The starting design is a nanobody directed at UPF0102 protein A3D03_05255, from the Microgenomates group.

Target: MKSKNNLLLGRLGEKEAEKYLSSKNYKIIARNFRTRNGEIDIVAQESNILVFVEVKTRRNNKFGLPEEAITPWKIRALIRAAQYFLLTKNKLSSSYRIDVVSIKLDENDKPEQIKLYKNITL

Starting nanobody: EVQLVESGGGLVQPGGSLTLSCAASGSGFSFYTNAWYRQAPGKKRELVAGILSDGITFYMDSVKGRFTISRDNAKNSVYLQMNSLRAEDTAVYYCAALRLPRTDRILAYWGQGTLVTVSS

This is the structural model for those sequences.
Amino acid sequence: MKSKNNLLLGRLGEKEAEKYLSSKNYKIIARNFRTRNGEIDIVAQESNILVFVEVKTRRNNKFGLPEEAITPWKIRALIRAAQYFLLTKNKLSSSYRIDVVSIKLDENDKPEQIKLYKNITL
Amino acid sequence: EVQLVESGGGLVQPGGSLTLSCAASGSGFSFYTNAWYRQAPGKKRELVAGILSDGITFYMDSVKGRFTISRDNAKNSVYLQMNSLRAEDTAVYYCAALRLPRTDRILAYWGQGTLVTVSS
Repeated sequence: MKSKNNLLLGRLGEKEAEKYLSSKNYKIIARNFRTRNGEIDIVAQESNILVFVEVKTRRNNKFGLPEEAITPWKIRALIRAAQYFLLTKNKLSSSYRIDVVSIKLDENDKPEQIKLYKNITL
Repeated sequence: EVQLVESGGGLVQPGGSLTLSCAASGSGFSFYTNAWYRQAPGKKRELVAGILSDGITFYMDSVKGRFTISRDNAKNSVYLQMNSLRAEDTAVYYCAALRLPRTDRILAYWGQGTLVTVSS
């Protein structure tokens, strides 16, 4: 973080998340889907399920905070953006899920740890 | 199950106004996101306007500034006020209800549609 801004770190994490998800047989449909009320980092498909993915990227744990959990505010924003996607893309007959990909990068910006949390709205 | 019944369609002159109503039966109306879609002859059904369960509204560019979506939870009803109507607004208008429950299933329900004809 101190040697790079948060925007660059987030973009690196999203690229790594796409590679990871593709290796898990997710088909990437859209990237950085933005609305006035929220953004979806990755929209993907796993089998017949439409998956809305939030990517969280970090370099270290200096604060020791349990920051991997998504705040209730962010969950609401994700759901609003997902509803907008479903309505505008006419995908109301699909099954859906919200996943989180958590990525820790090392000092050389290489993935050190990747965790996938499926169906976080359960 | 949720049942949706549209009303208020009809024949109107260009520049005129109509109010469409969508009455919902069933439980849980306040948890749904509502939308109006329309389908003109020979065209795909397209979104017109939506209102999320928390009250946030949105409109497609073709109707922005002319149409207003609203909801009355006490009456289990959704409305579409259509002003400054144009010939290209001629379509069957469908009310829809959407809910994303904690399961992976999208719950979506559609009305039968109400015809709006805008002609001189």

All structures and binding outcomes here are computed, not measured. Residues are numbered sequentially along each chain, without an antibody scheme.

The nanobody's CDR2 and framework lie against a target helix carrying R80, Q83, Y84 and L87. CDR3 reaches from that helix to the strand bearing target Y96. Each variant is made from the parent, the best design so far, and its change carries forward only if it improves the prediction.

## L52V

Does L52V give the target a stronger partner than the parent?

Prediction: No, a far weaker one. In CDR2, leucine rests against target R80, whereas the valine variant cannot be placed reliably. The shorter side chain may lack the necessary reach.

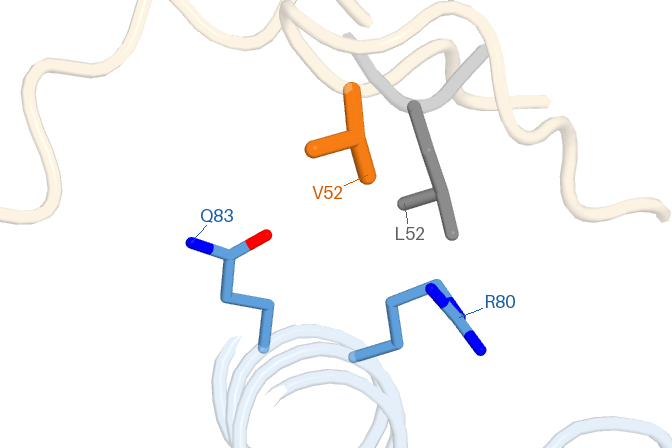
L52V beside target R80 and Q83, with the old side chain gray, the new one orange and target residues blue. Here and below, any dashes link polar atoms that lie close in one sampled model; the discussion ignores those that don't recur across predictions.

## D104G

What happens to binding when the nanobody carries D104G?

Prediction: Binding probably improves, and this variant becomes the parent. This CDR3 position keeps its backbone hydrogen bond with target Y96. Binder M60 and R102 gain contacts with target Y84 and I79, though some others go, including binder T33's bond to target Q83. Glycine's flexibility may let the loop settle more comfortably.

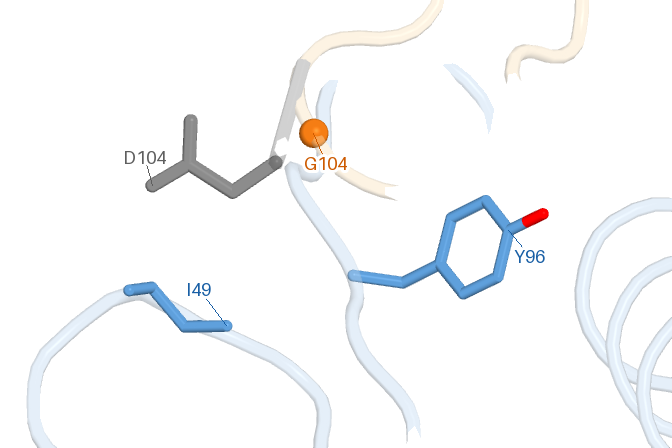
D104G with target I49 and Y96.

## P101L

Does the P101L variant bind less or more avidly than the parent?

Prediction: Far more avidly, making it the new parent. Either residue bonds to target Y96 through the CDR3 backbone. Binder T33 regains its bond to target Q83, and binder A35 and Y37 settle against target L87, while a few other contacts lapse. Removing proline's rigid ring may allow a better overall fit.

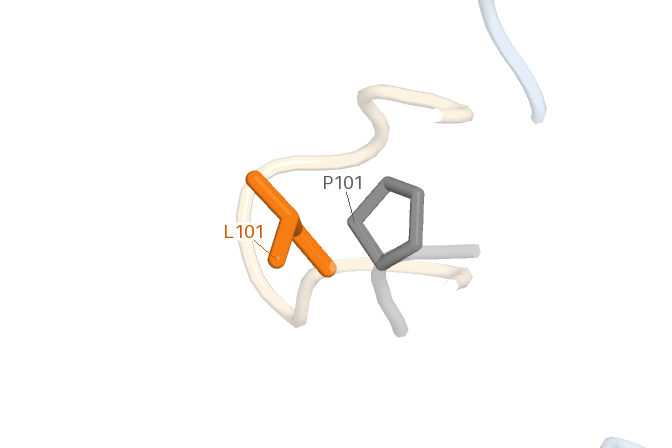
P101L, with no target residue near enough to draw.

## F58L

Does F58L damage binding?

Prediction: It doesn't; binding is stable. The CDR2 phenylalanine touches target Y84 and L87, while leucine keeps only Y84. The aromatic ring appears dispensable.

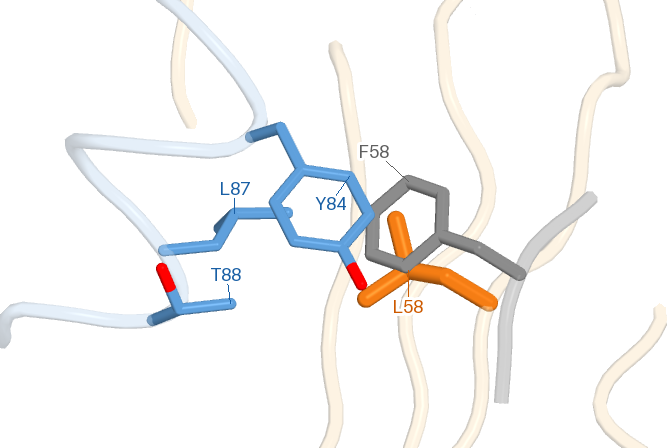
F58L with target Y84, L87 and T88.

## Y59L

Is the Y59L variant a stronger binder?

Prediction: No, it binds about as well. Neither residue makes lasting contact with the target from this CDR2 position, which may explain the indifference.

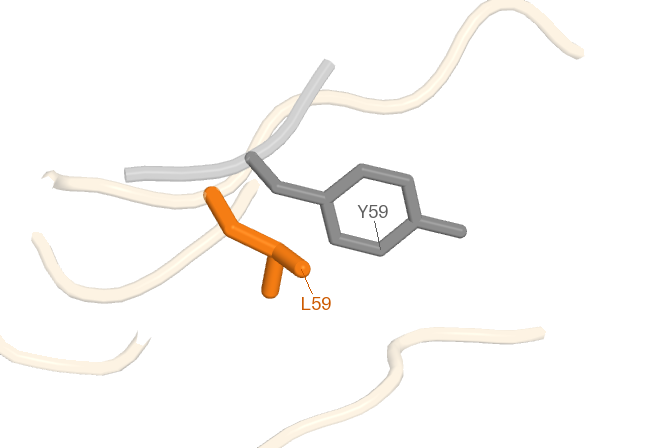
Y59L, with no target residue in drawing range.

## L100E

Does L100E make the nanobody a stronger partner?

Prediction: No, a far weaker one. The CDR3 leucine nestles among target I79, Q83, L86 and Y96, and with glutamate no dependable bound arrangement emerges. Burying a charge in this largely hydrophobic patch is probably costly.

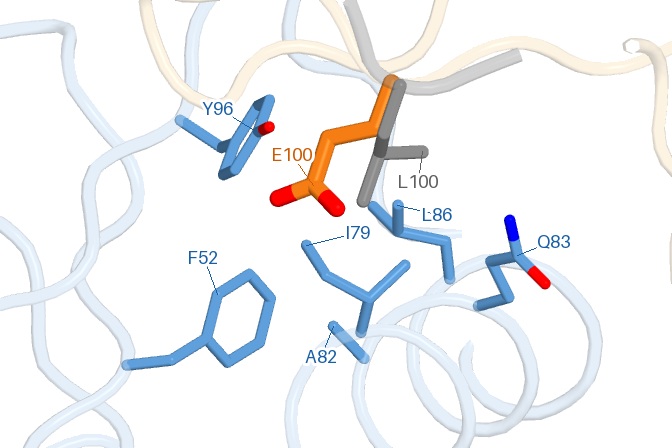
L100E laid onto the parent's pose, with target F52, I79, A82, Q83, L86 and Y96.

## L52F

How does binding respond to L52F?

Prediction: It probably improves, and the change joins D104G/P101L in the parent. Leucine touches target R80 and Q83, and phenylalanine only R80, but its broad ring may suit arginine's flat charged group. Elsewhere, the backbone of binder R102 gains a hydrogen bond to target T121.

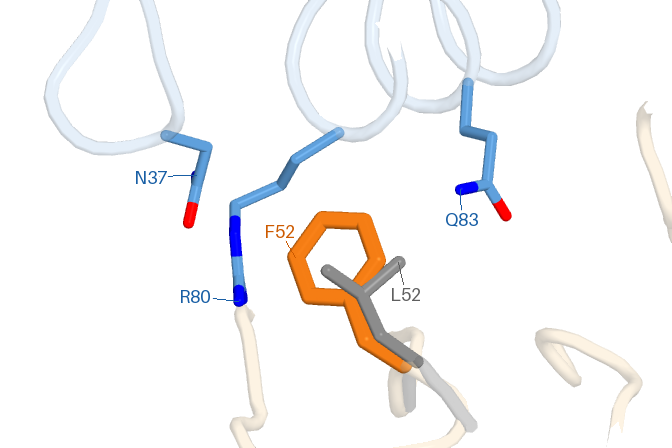
L52F with target N37, R80 and Q83.

## R105T

Is the R105T variant less or more avid than the parent?

Prediction: About equally avid. Both CDR3 residues only graze target S94 and Y96, so the positive charge seems to add little.

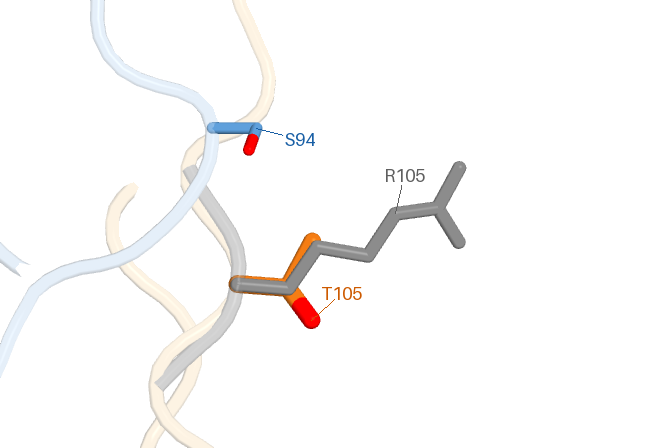
R105T beside target S94.

## L100T

Does L100T harm binding?

Prediction: It doesn't; binding holds about level. Of leucine's packing partners, threonine keeps only target Y96, but it adds a hydrogen bond to target Q83. That bond may offset the lost packing without bringing in glutamate's charge.

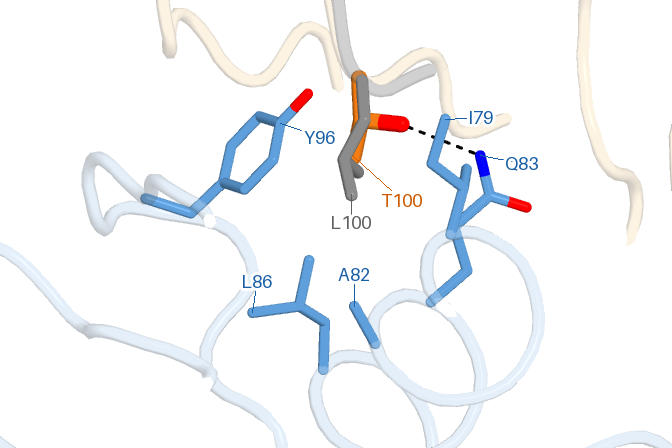
L100T among target I79, A82, Q83, L86 and Y96.

## G104L

Does G104L make a stronger binder?

Prediction: No, a weaker one. Leucine keeps the backbone bond with target Y96 and adds contact with target R97, but binder R102 loses its bond to target T121. Since glycine also outperforms aspartate, backbone freedom may matter more here than extra packing.

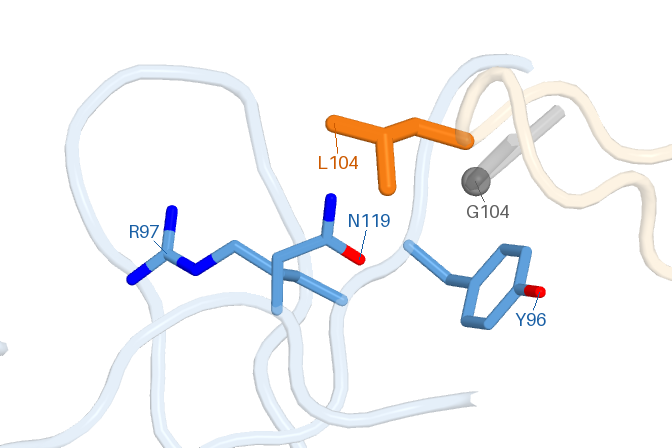
G104L with target Y96, R97 and N119.

## L101M

Does the target find a stronger partner in the L101M variant?

Prediction: No, a roughly equivalent one. The backbone bond to target Y96 persists, although binder R102's bond to target T121 goes. Methionine's parity with leucine suggests that the earlier gain comes from replacing proline.

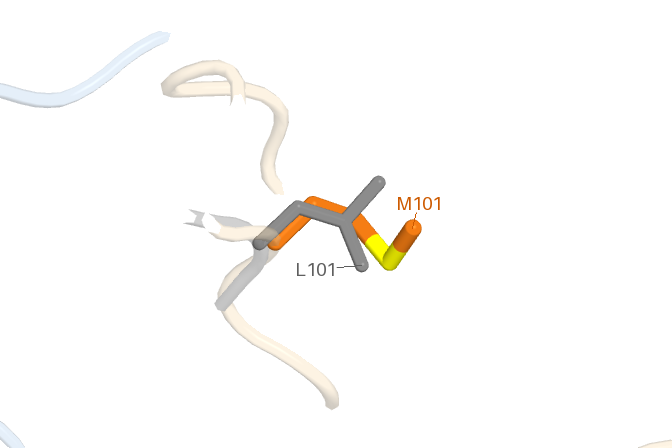
L101M, with no target residue close enough to show.

## R102K

What does R102K do to binding?

Prediction: Binding probably stays level. The CDR3 arginine bonds to target T121 through its backbone, whereas lysine merely brushes target Y96, T121 and L122. That bond appears optional.

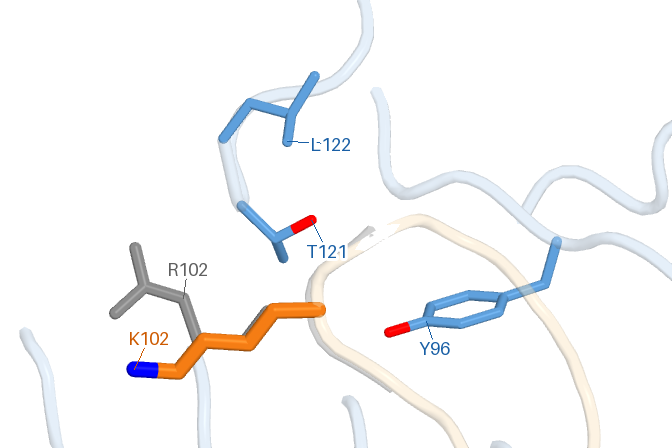
R102K with target Y96, T121 and L122.

## L98T

With L98T, does the nanobody bind less or more avidly?

Prediction: About as avidly as the parent. This CDR3 position trades contacts with target Q83, L86 and L87 for target L92. New packing elsewhere, including binder F58 against target L87, may compensate.

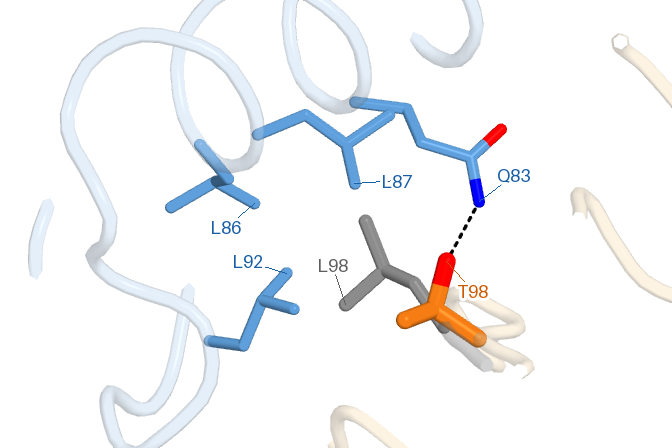
L98T with target Q83, L86, L87 and L92.

## I106P

Does I106P impair binding?

Prediction: It does; binding suffers. The CDR3 isoleucine lies against target L86 and S93 through Y96, sharing a backbone hydrogen bond with target S94. Proline retains only the contact with target Y96. Its lack of an amide hydrogen may explain the missing bond.

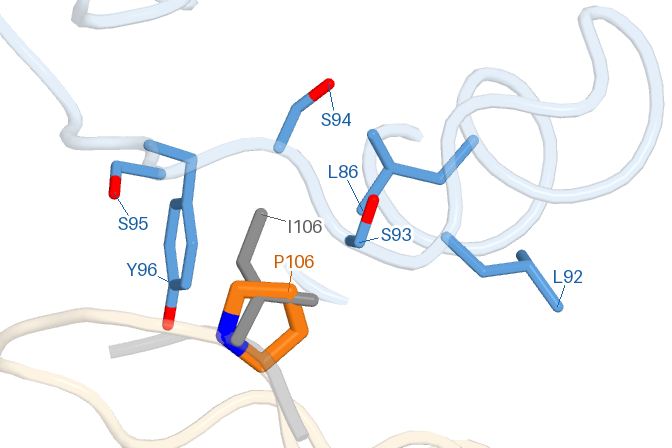
I106P with target L86 and L92 through Y96.

## T103M

Is the T103M variant a stronger binder than the parent?

Prediction: No, it's weaker. Both CDR3 residues hardly reach target L122. Binder R102 loses its bond to target T121, but other variants tolerate that loss, so the contacts leave this result unexplained.

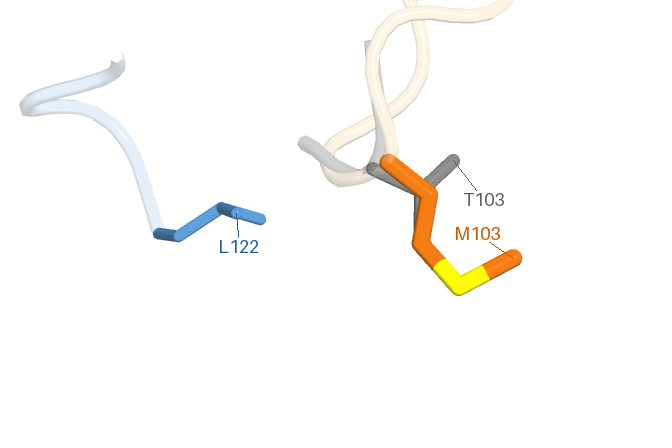
T103M beside target L122.

## I106K

Does I106K give the target a stronger partner?

Prediction: No, a weaker one. Lysine holds none of isoleucine's contacts, and binder L100 also loses its packing against target Q83, L86 and Y96. A flexible, charged side chain seems a poor substitute for a compact hydrophobic one here.

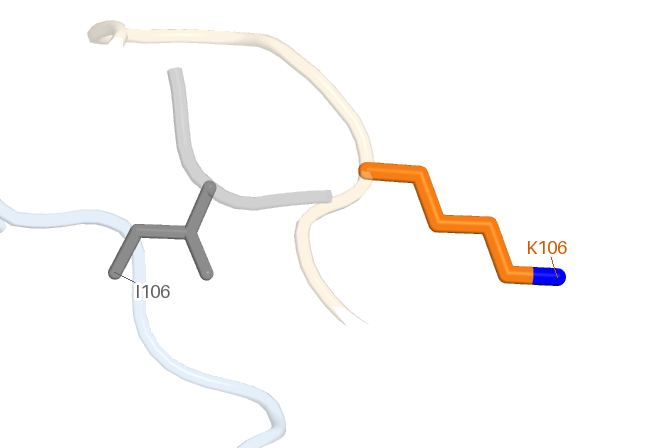
I106K, with the parent laid onto the variant's pose and no target residue near enough to draw.

## A108S

What happens to binding with A108S?

Prediction: It probably stays level. Neither CDR3 residue engages the target consistently, and a new backbone bond from binder R45 to target N90 brings no evident benefit.

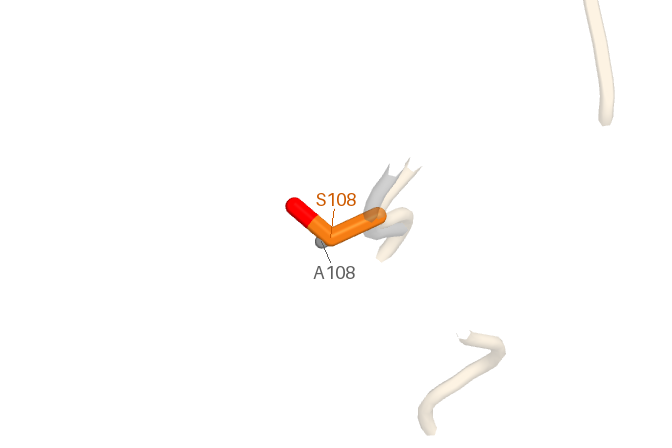
A108S, with no target residue within drawing distance.

## What does this target want?

The best design carries L52F/P101L/D104G and is predicted to bind far better than the start, with a confidently modelled interface.

Final nanobody: EVQLVESGGGLVQPGGSLTLSCAASGSGFSFYTNAWYRQAPGKKRELVAGIFSDGITFYMDSVKGRFTISRDNAKNSVYLQMNSLRAEDTAVYYCAALRLLRTGRILAYWGQGTLVTVSS

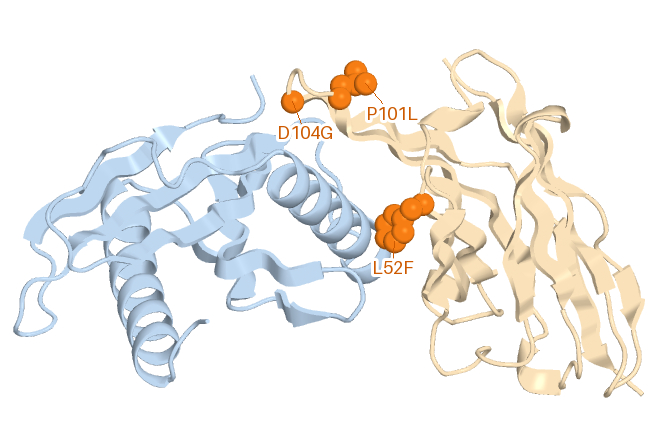
The final complex, with the target pale blue, the binder pale orange and the L52F/P101L/D104G side chains as orange spheres.

Along the target helix, the predictions favor a large side chain at binder position 52, with phenylalanine the best tried against target R80. Binder D54 forms a salt bridge with that arginine, binder T33 bonds to target Q83, and framework Y37 and L47 cover target L87, though no variant tests these positions.

In CDR3, the predictions favor leucine or methionine at 101 and glycine at 104, whose backbones bond to target Y96. They also favor isoleucine at 106, an uncharged leucine or threonine at 100, and threonine over methionine at 103. Binder positions 58, 59, 98, 102, 105 and 108 each tolerate the one change tried.

In the binder, the predictions argue against valine at 52, glutamate at 100, proline at 101, aspartate or leucine at 104, and proline or lysine at 106.